Interviewer: How can a nanobody grip a site where greasy side chains lie beside acidic and polar ones? The target is an aspartyl protease family protein from Bacillaceae.

Target: MKNLIEEDGVLLTEMAMTNAGNELNLQRVLVNTGVKNTVISSDAALKLGLITDEVDTDNKEVEFIKIGNITIHDFEVGIFSIDELQGYDGILGIDFLKKVGAVINLGSLTLYKANVK

Starting nanobody: QVQLQESGGGLVQAGGSLRLSCAASGRTSRISVVGWFRQAPGKEREFVATIILDGGDTYYTDSVKGRFTISRDNAKNTVYLQMNSLKPDDTAVYYCAARAFLFGDIYDESDYNYWGQGTQVTVSS

Structure prediction before any mutation:
């Protein structure tokens, strides 16, 4: 279970990522069911070894992502500049949320993986 | 990267019409919103109109409602601003702007990532 932060009408989470031996914890990741594909900043992608320069905008597969009790391996993300992301470190989109069976509880401001039957 | 190029500005008499075009090139699939802003001499740049590309929803500042229409041609990656019943107060440099995502304030210029160089519209009395 991960506590979300509400800021100016949007929901934010931290997202821990590992790739190519690099570890990074993104601090301001927008939780947004209206965005189809999960994306991260080009700065984060550089630090994670997913790209070698910022002109590479192809989607990239991240080896490991963790948010509270939610984990996923080998997950594809899009890469956008920090300006395109309006200062956010990334967007957690519907593709991730559906794949892990996420629950967003707006009453408690929490994000967690639902039990699968 | 996305590049925006405005065209169609010029001199027109009050009551006349102009159609501005904003042609987008580069990685245009990354754009979700296109808008028009204008800056009159000695004034701050202000929002005019915007279109959300998915679904085609449009929004206008009050002073242009019923006179201006924003539209798009996806086949040409072009957004238009049809300006009818022009008034001298519409005189300004008109800027096309675009942004990658819908979140935030569609009326706030600071949330737009890509900008054209502007086209002058002059409405004479």
């Amino acid at each position: 279970m991960k506590n979300l932060i509400e800021e100016d009408g949007v929901l934010l989470t931290e997202m821990a990522m590992t790739n190519a031996g690099n570890e990074l914890n993104l601090q301001r990741v927008l939780v947004n069911t209206g965005v189809k594909n999960t994306v991260i900043s080009s700065d984060a992608a550089l630090k994670l070894g997913l790209i070698t320069d910022e002109v590479d905008t192809d989607n990239k597969e991240v080896e490991f992502i963790k948010i509270g009790n939610i984990t996923i391996h080998d997950f594809e993300v899009g890469i956008f500049s920090i300006d395109e992301l309006q200062g956010y470190d990334g967007i957690l989109g519907i593709d991730f949320l559906k794949k892990v069976g996420a629950v967003i509880n707006l009453g408690s401001l929490t994000l967690y993986k639902a039990n699968v039957k | 990267q996305v590049q925006l190029q405005e065209s169609g500005g010029g001199l027109v008499q009050a009551g006349g019409s102009l159609r501005l075009s904003c042609a987008a090139s580069g990685r245009t699939s990354r754009i979700s919103v296109v808008g028009w802003f204008r800056q009159a001499p000695g004034k701050e740049r202000e929002f005019v109109a915007t279109i959300i590309l998915d679904g085609g929803d449009t929004y206008y500042t009050d002073s242009v409602k019923g006179r201006f229409t924003i539209s798009r041609d996806n086949a040409k990656n072009t957004v238009y601003l049809q300006m009818n019943s022009l008034k001298p107060d519409d005189t300004a440099v008109y800027y096309c702007a675009a942004r990658a995502f819908l979140f935030g304030d569609i009326y706030d210029e600071s949330d737009y990532n890509y900008w054209g160089q502007g086209t002058q519209v002059t409405v004479s009395s």

Designer: It has to cover the hydrocarbon while giving the polar groups partners. All structures and outcomes here are computed, not measured. Numbering is sequential along each chain, not by an antibody scheme, and each mutant is compared with the parent sequence, the best design so far.

Interviewer: Is Phe103→Leu/Ile106→Leu bad news for binding?

Designer: Yes, in the prediction. In CDR3, Phe103 rests against target Leu30, Gln86, Tyr88 and Ile91, its backbone hydrogen-bonding to Gln86, while Ile106 makes no lasting contact. The mutant has no reliable binding mode, perhaps because leucine cannot fill the ring's space.

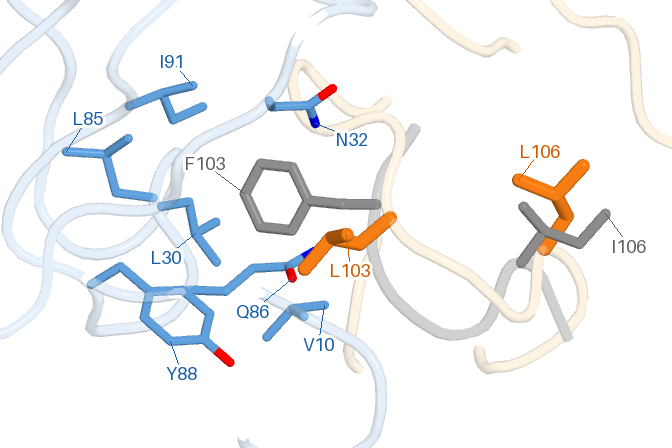
Phe103→Leu/Ile106→Leu near target Leu30, Gln86 and Tyr88, with old side chains gray, new ones orange and target residues blue. The close-ups each come from a single predicted structure, whose polar contacts are dashed; a bond that most other predictions lack is treated as absent in the text.

Interviewer: Would Arg30→Asn/Ala100→Ser bind more weakly or more strongly?

Designer: More weakly, the model suggests, with no settled pose. CDR1's Arg30 touches target Thr57 and Phe80, hydrogen-bonds to the Ile79 backbone and forms a salt bridge with Glu84. Asparagine lacks that reach and charge, while serine adds polarity where Ala100 meets target Phe80 and Glu84. Either could hurt.

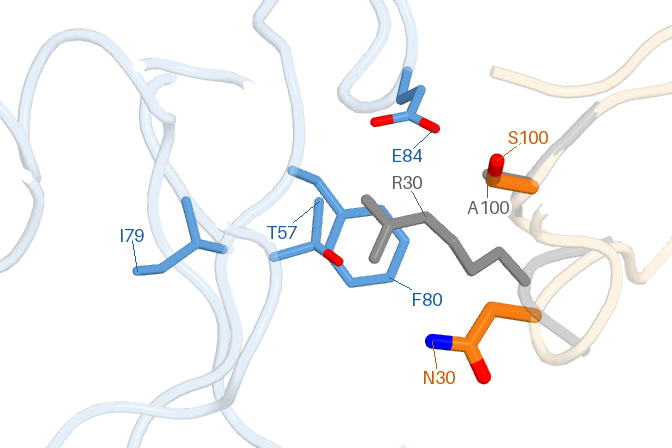
Arg30→Asn/Ala100→Ser laid onto the parent's pose, near target Thr57, Ile79, Phe80 and Glu84.

Interviewer: Predict how Ala100→Phe/Phe101→Trp affects complex formation.

Designer: It is predicted to be disfavoured. Phe101 nestles among target Phe80, Glu84, Leu85 and Ile91. Enlarging it and its neighbour together may crowd that patch, though the mutant's placement is too uncertain to tell.

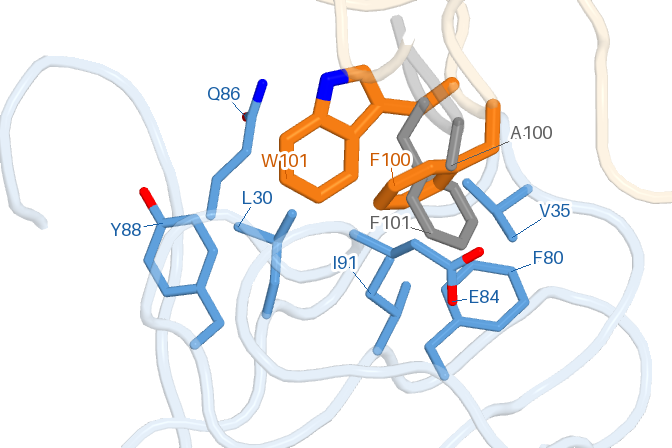
Ala100→Phe/Phe101→Trp near target Phe80, Glu84 and Ile91.

Interviewer: Describe how Ala100→Val/Phe103→Leu/Asp111→Thr binds.

Designer: More weakly than the parent in the model, without a dependable pose. The Phe103 ring goes again, but so do Ala100 and Asp111, which leans on target Gln86, so the blame cannot be assigned.

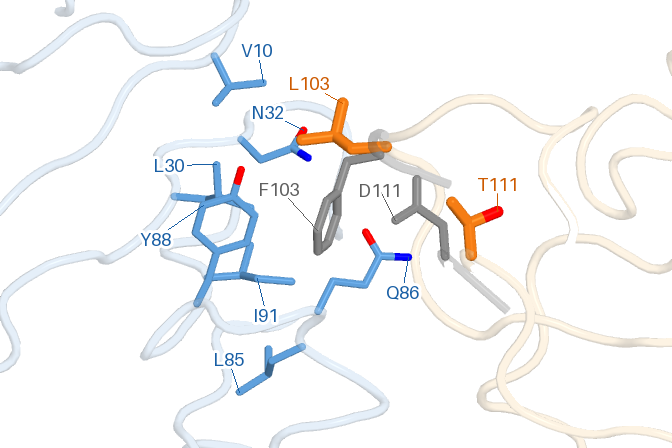
Phe103→Leu and Asp111→Thr near target Leu30, Gln86 and Tyr88.

Interviewer: Does Arg99→Trp/Phe103→Leu make a weaker binder?

Designer: Yes, weaker by prediction, and no clear pose emerges. Arg99 and Phe103 both engage target Gln86. Tryptophan may be unable to reproduce arginine's hydrogen bond, and leucine offers less surface than the ring.

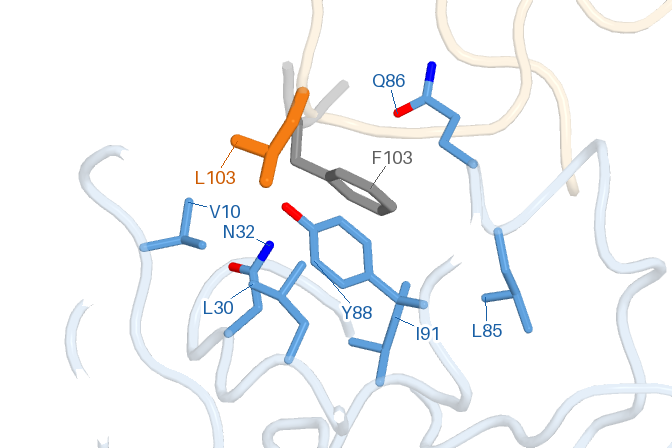
Phe103→Leu near target Leu30, Gln86, Tyr88 and Ile91.

Interviewer: Arg99→Gly/Phe101→Ile: keep or toss?

Designer: Toss; predicted binding worsens and the docking is uncertain. Glycine has no side chain to offer target Gln86, and branched isoleucine may fit against target Phe80 less well than a flat ring.

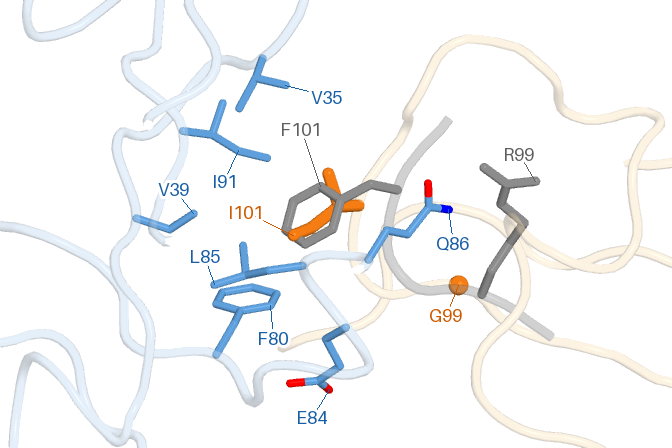
Arg99→Gly/Phe101→Ile near target Phe80, Leu85 and Gln86.

Interviewer: Is Phe101→Tyr/Gly104→Asp/Asn113→Glu bad news?

Designer: Yes, the computation says so, and finds no convincing pose. Gly104 only grazes target Gln86, and Asn113 hydrogen-bonds to the target's Asp83 backbone. New acids near target Asp83 and Glu84 could be repelled, and tyrosine brings a hydroxyl to a greasy patch.

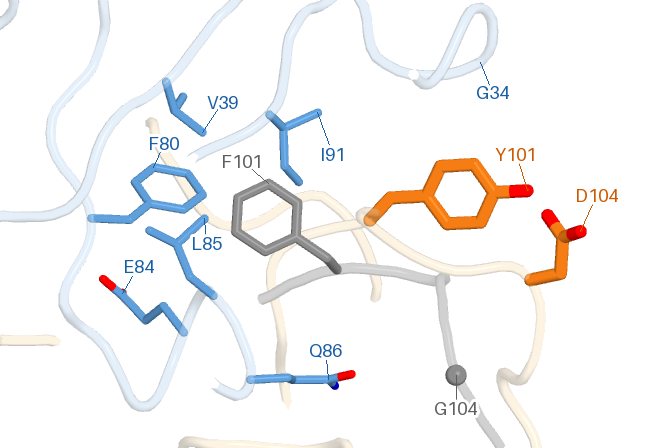
Phe101→Tyr and Gly104→Asp near target Phe80, Glu84 and Gln86.

Interviewer: Would Ile106→Leu/Ser110→Lys/Tyr114→His bind more weakly or more strongly?

Designer: More strongly, by prediction, so it becomes the parent sequence. Positions 106 and 110 have no steady contact before or after. His114 keeps tyrosine's hydrogen bond to target Glu84, but both it and Ala100 stop packing against that residue. The contacts don't explain the gain, although lysine might suit an acidic target from a distance.

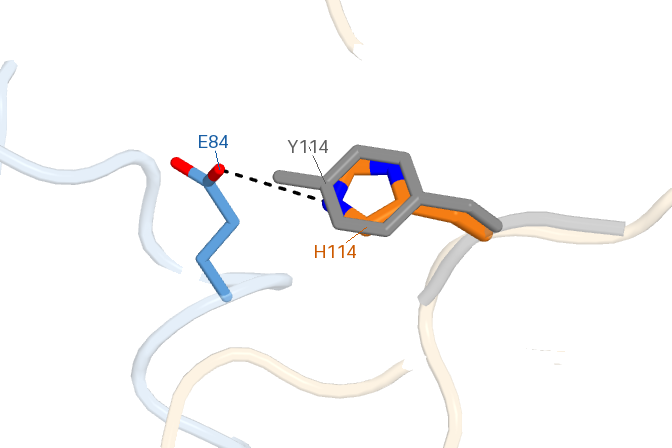
Tyr114→His beside target Glu84.

Interviewer: What does Phe103→Thr/Asn113→Tyr do to complex formation?

Designer: It is predicted to be strongly disfavoured, with no trustworthy pose. Small, polar threonine probably leaves target Leu30, Tyr88 and Ile91 poorly covered. Tyrosine may also be too bulky where Asn113 fits against target Asp83 and Glu84.

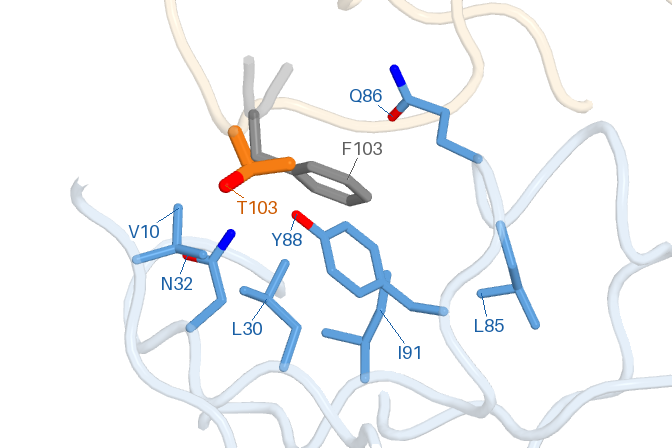
Phe103→Thr near target Leu30, Tyr88 and Ile91.

Interviewer: How does Phe103→Leu/Asp111→Ser compare with the parent?

Designer: It is expected to bind far more weakly, and the model cannot place it reliably. Both original residues touch target Gln86, and both replacements are smaller, so they may support it less well.

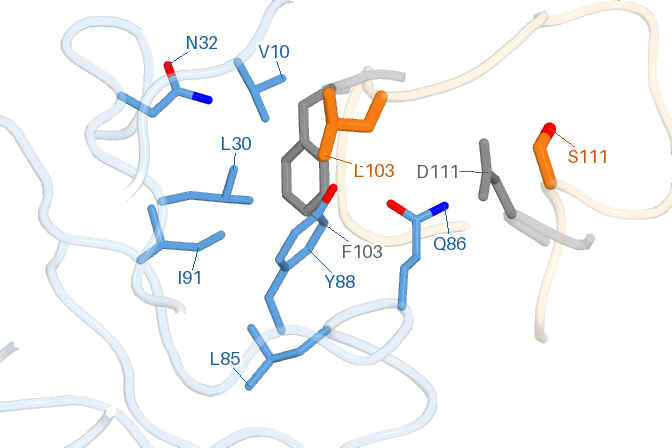
Phe103→Leu/Asp111→Ser near target Leu30, Gln86 and Tyr88.

Interviewer: Does Ala100→Pro/Asp111→Thr weaken the binder?

Designer: No, it is predicted to strengthen it, and both mutations carry forward. Pro100 keeps alanine's contact with target Phe80 and regains Glu84. Thr111 still rests on target Gln86, and Arg30 gains a hydrogen bond to the target's Thr57 backbone. Proline may stiffen CDR3, while threonine removes a negative charge near an acidic surface; their contributions cannot be separated.

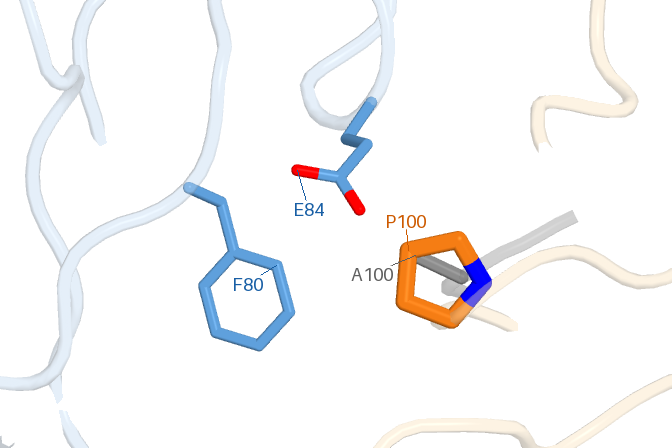
Ala100→Pro beside target Phe80 and Glu84.

Interviewer: Phe103→Leu/Tyr107→Arg: keep or toss?

Designer: Toss; modelled binding worsens greatly. This time there is a pose to read. Leu103 retains target Leu30 and the backbone hydrogen bond to Gln86, but loses the ring's packing against Leu85, Gln86, Tyr88 and Ile91. Position 107 makes no steady contact either way, so the missing ring is the likelier cause.

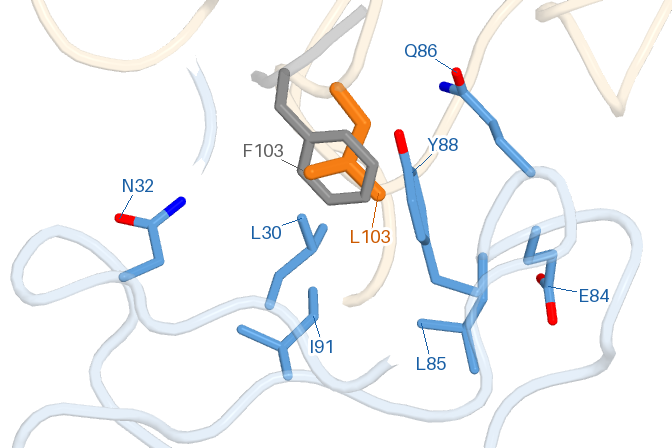
Phe103→Leu near target Leu30, Leu85, Gln86, Tyr88 and Ile91.

Interviewer: Is Pro100→Val/Phe103→Leu bad news?

Designer: Yes, very bad in the prediction, with no stable placement. Besides losing the Phe103 ring, the loop gives up proline's backbone constraint beside target Phe80 and Glu84, which may add to the damage.

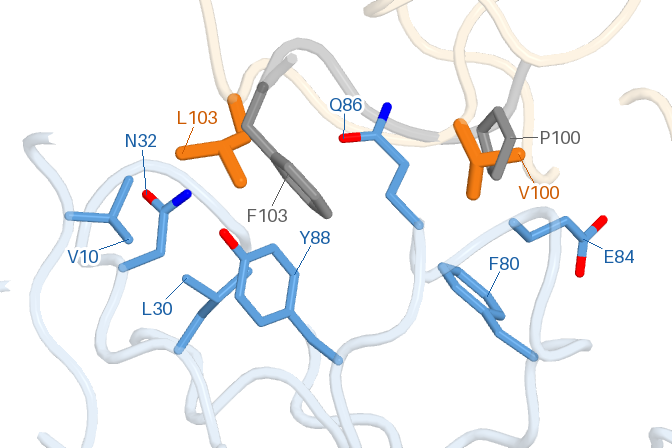
Pro100→Val/Phe103→Leu near target Leu30, Phe80, Glu84 and Tyr88.

Interviewer: Would Leu102→Asn/His114→Tyr be weaker or stronger?

Designer: Stronger, the model suggests, making this the parent sequence. His114 has only a marginal contact with target Glu84 by now, and the longer tyrosine restores the hydrogen bond, though Arg30 loses its bond to the target's Thr57 backbone. Neither residue at 102 holds the target, so asparagine may simply replace exposed grease. Since histidine also arrived in an improved mutant, tyrosine cannot take sole credit.

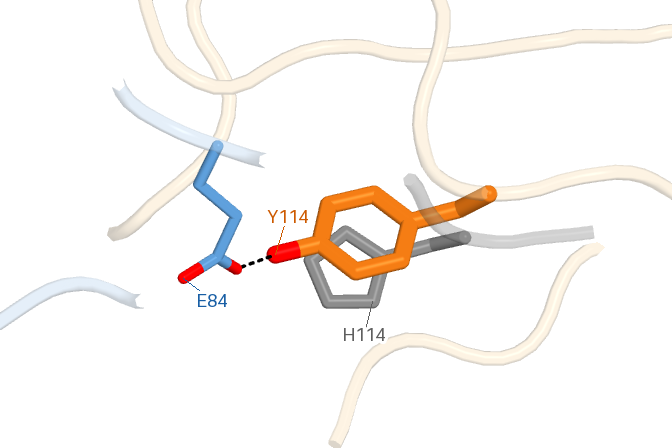
His114→Tyr beside target Glu84.

Interviewer: Predict the effect of Phe101→Tyr/Tyr114→Phe.

Designer: Complex formation is predicted to be heavily disfavoured, with no credible pose. One hydroxyl appears where Phe101 sits among target Val35, Val39, Phe80, Leu85 and Ile91, probably without a partner. Another disappears where Tyr114 hydrogen-bonds to target Glu84. Either could be costly.

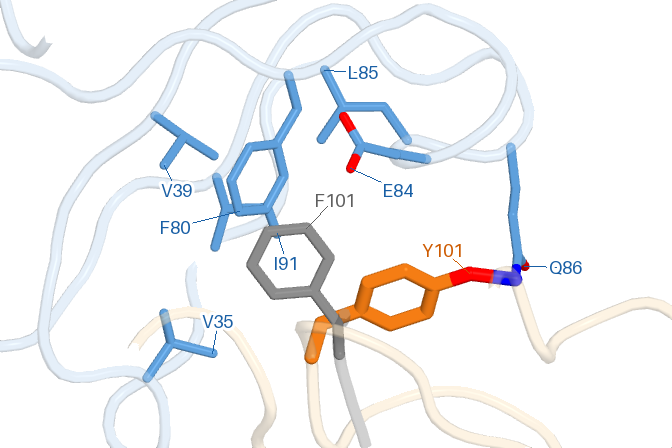
Phe101→Tyr near target Val35, Val39, Phe80, Leu85 and Ile91.

Interviewer: Which design comes out best?

Designer: The one carrying Ala100→Pro/Leu102→Asn/Ile106→Leu/Ser110→Lys/Asp111→Thr, with Tyr114 restored. It is predicted to bind far better than the start, though its interface is modelled with only moderate confidence.

Final nanobody: QVQLQESGGGLVQAGGSLRLSCAASGRTSRISVVGWFRQAPGKEREFVATIILDGGDTYYTDSVKGRFTISRDNAKNTVYLQMNSLKPDDTAVYYCAARPFNFGDLYDEKTYNYWGQGTQVTVSS

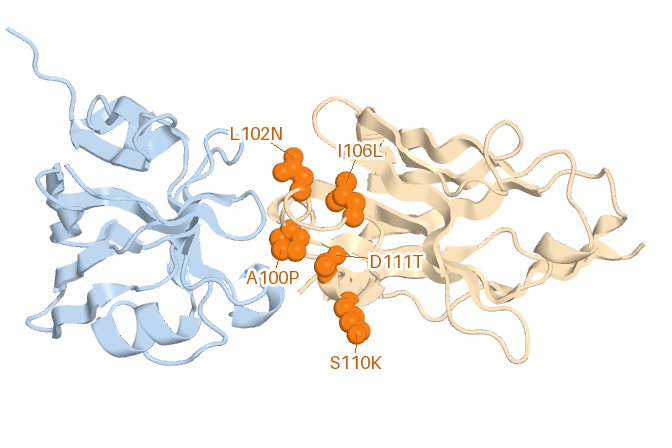
The final complex, with the target pale blue, the binder pale orange and side chains that differ from the start as orange spheres.

Interviewer: So what does this target want?

Designer: The predictions favour phenylalanines at binder positions 101 and 103, the first against target Val35, Val39, Phe80, Leu85 and Ile91, the second against Leu30, Gln86, Tyr88 and Ile91. Around them, Arg27 and Arg30 pair with target Asp58 and Glu84, compact Pro100 meets Phe80, Thr111 rests on Gln86, Asn113 touches Glu84, and Tyr114 donates a hydrogen bond to it. Avoid replacing either phenylalanine, and be wary of adding acids or removing hydrogen-bond donors near target Glu84 and Gln86. Because the mutations always come in groups, each single-position preference remains an inference.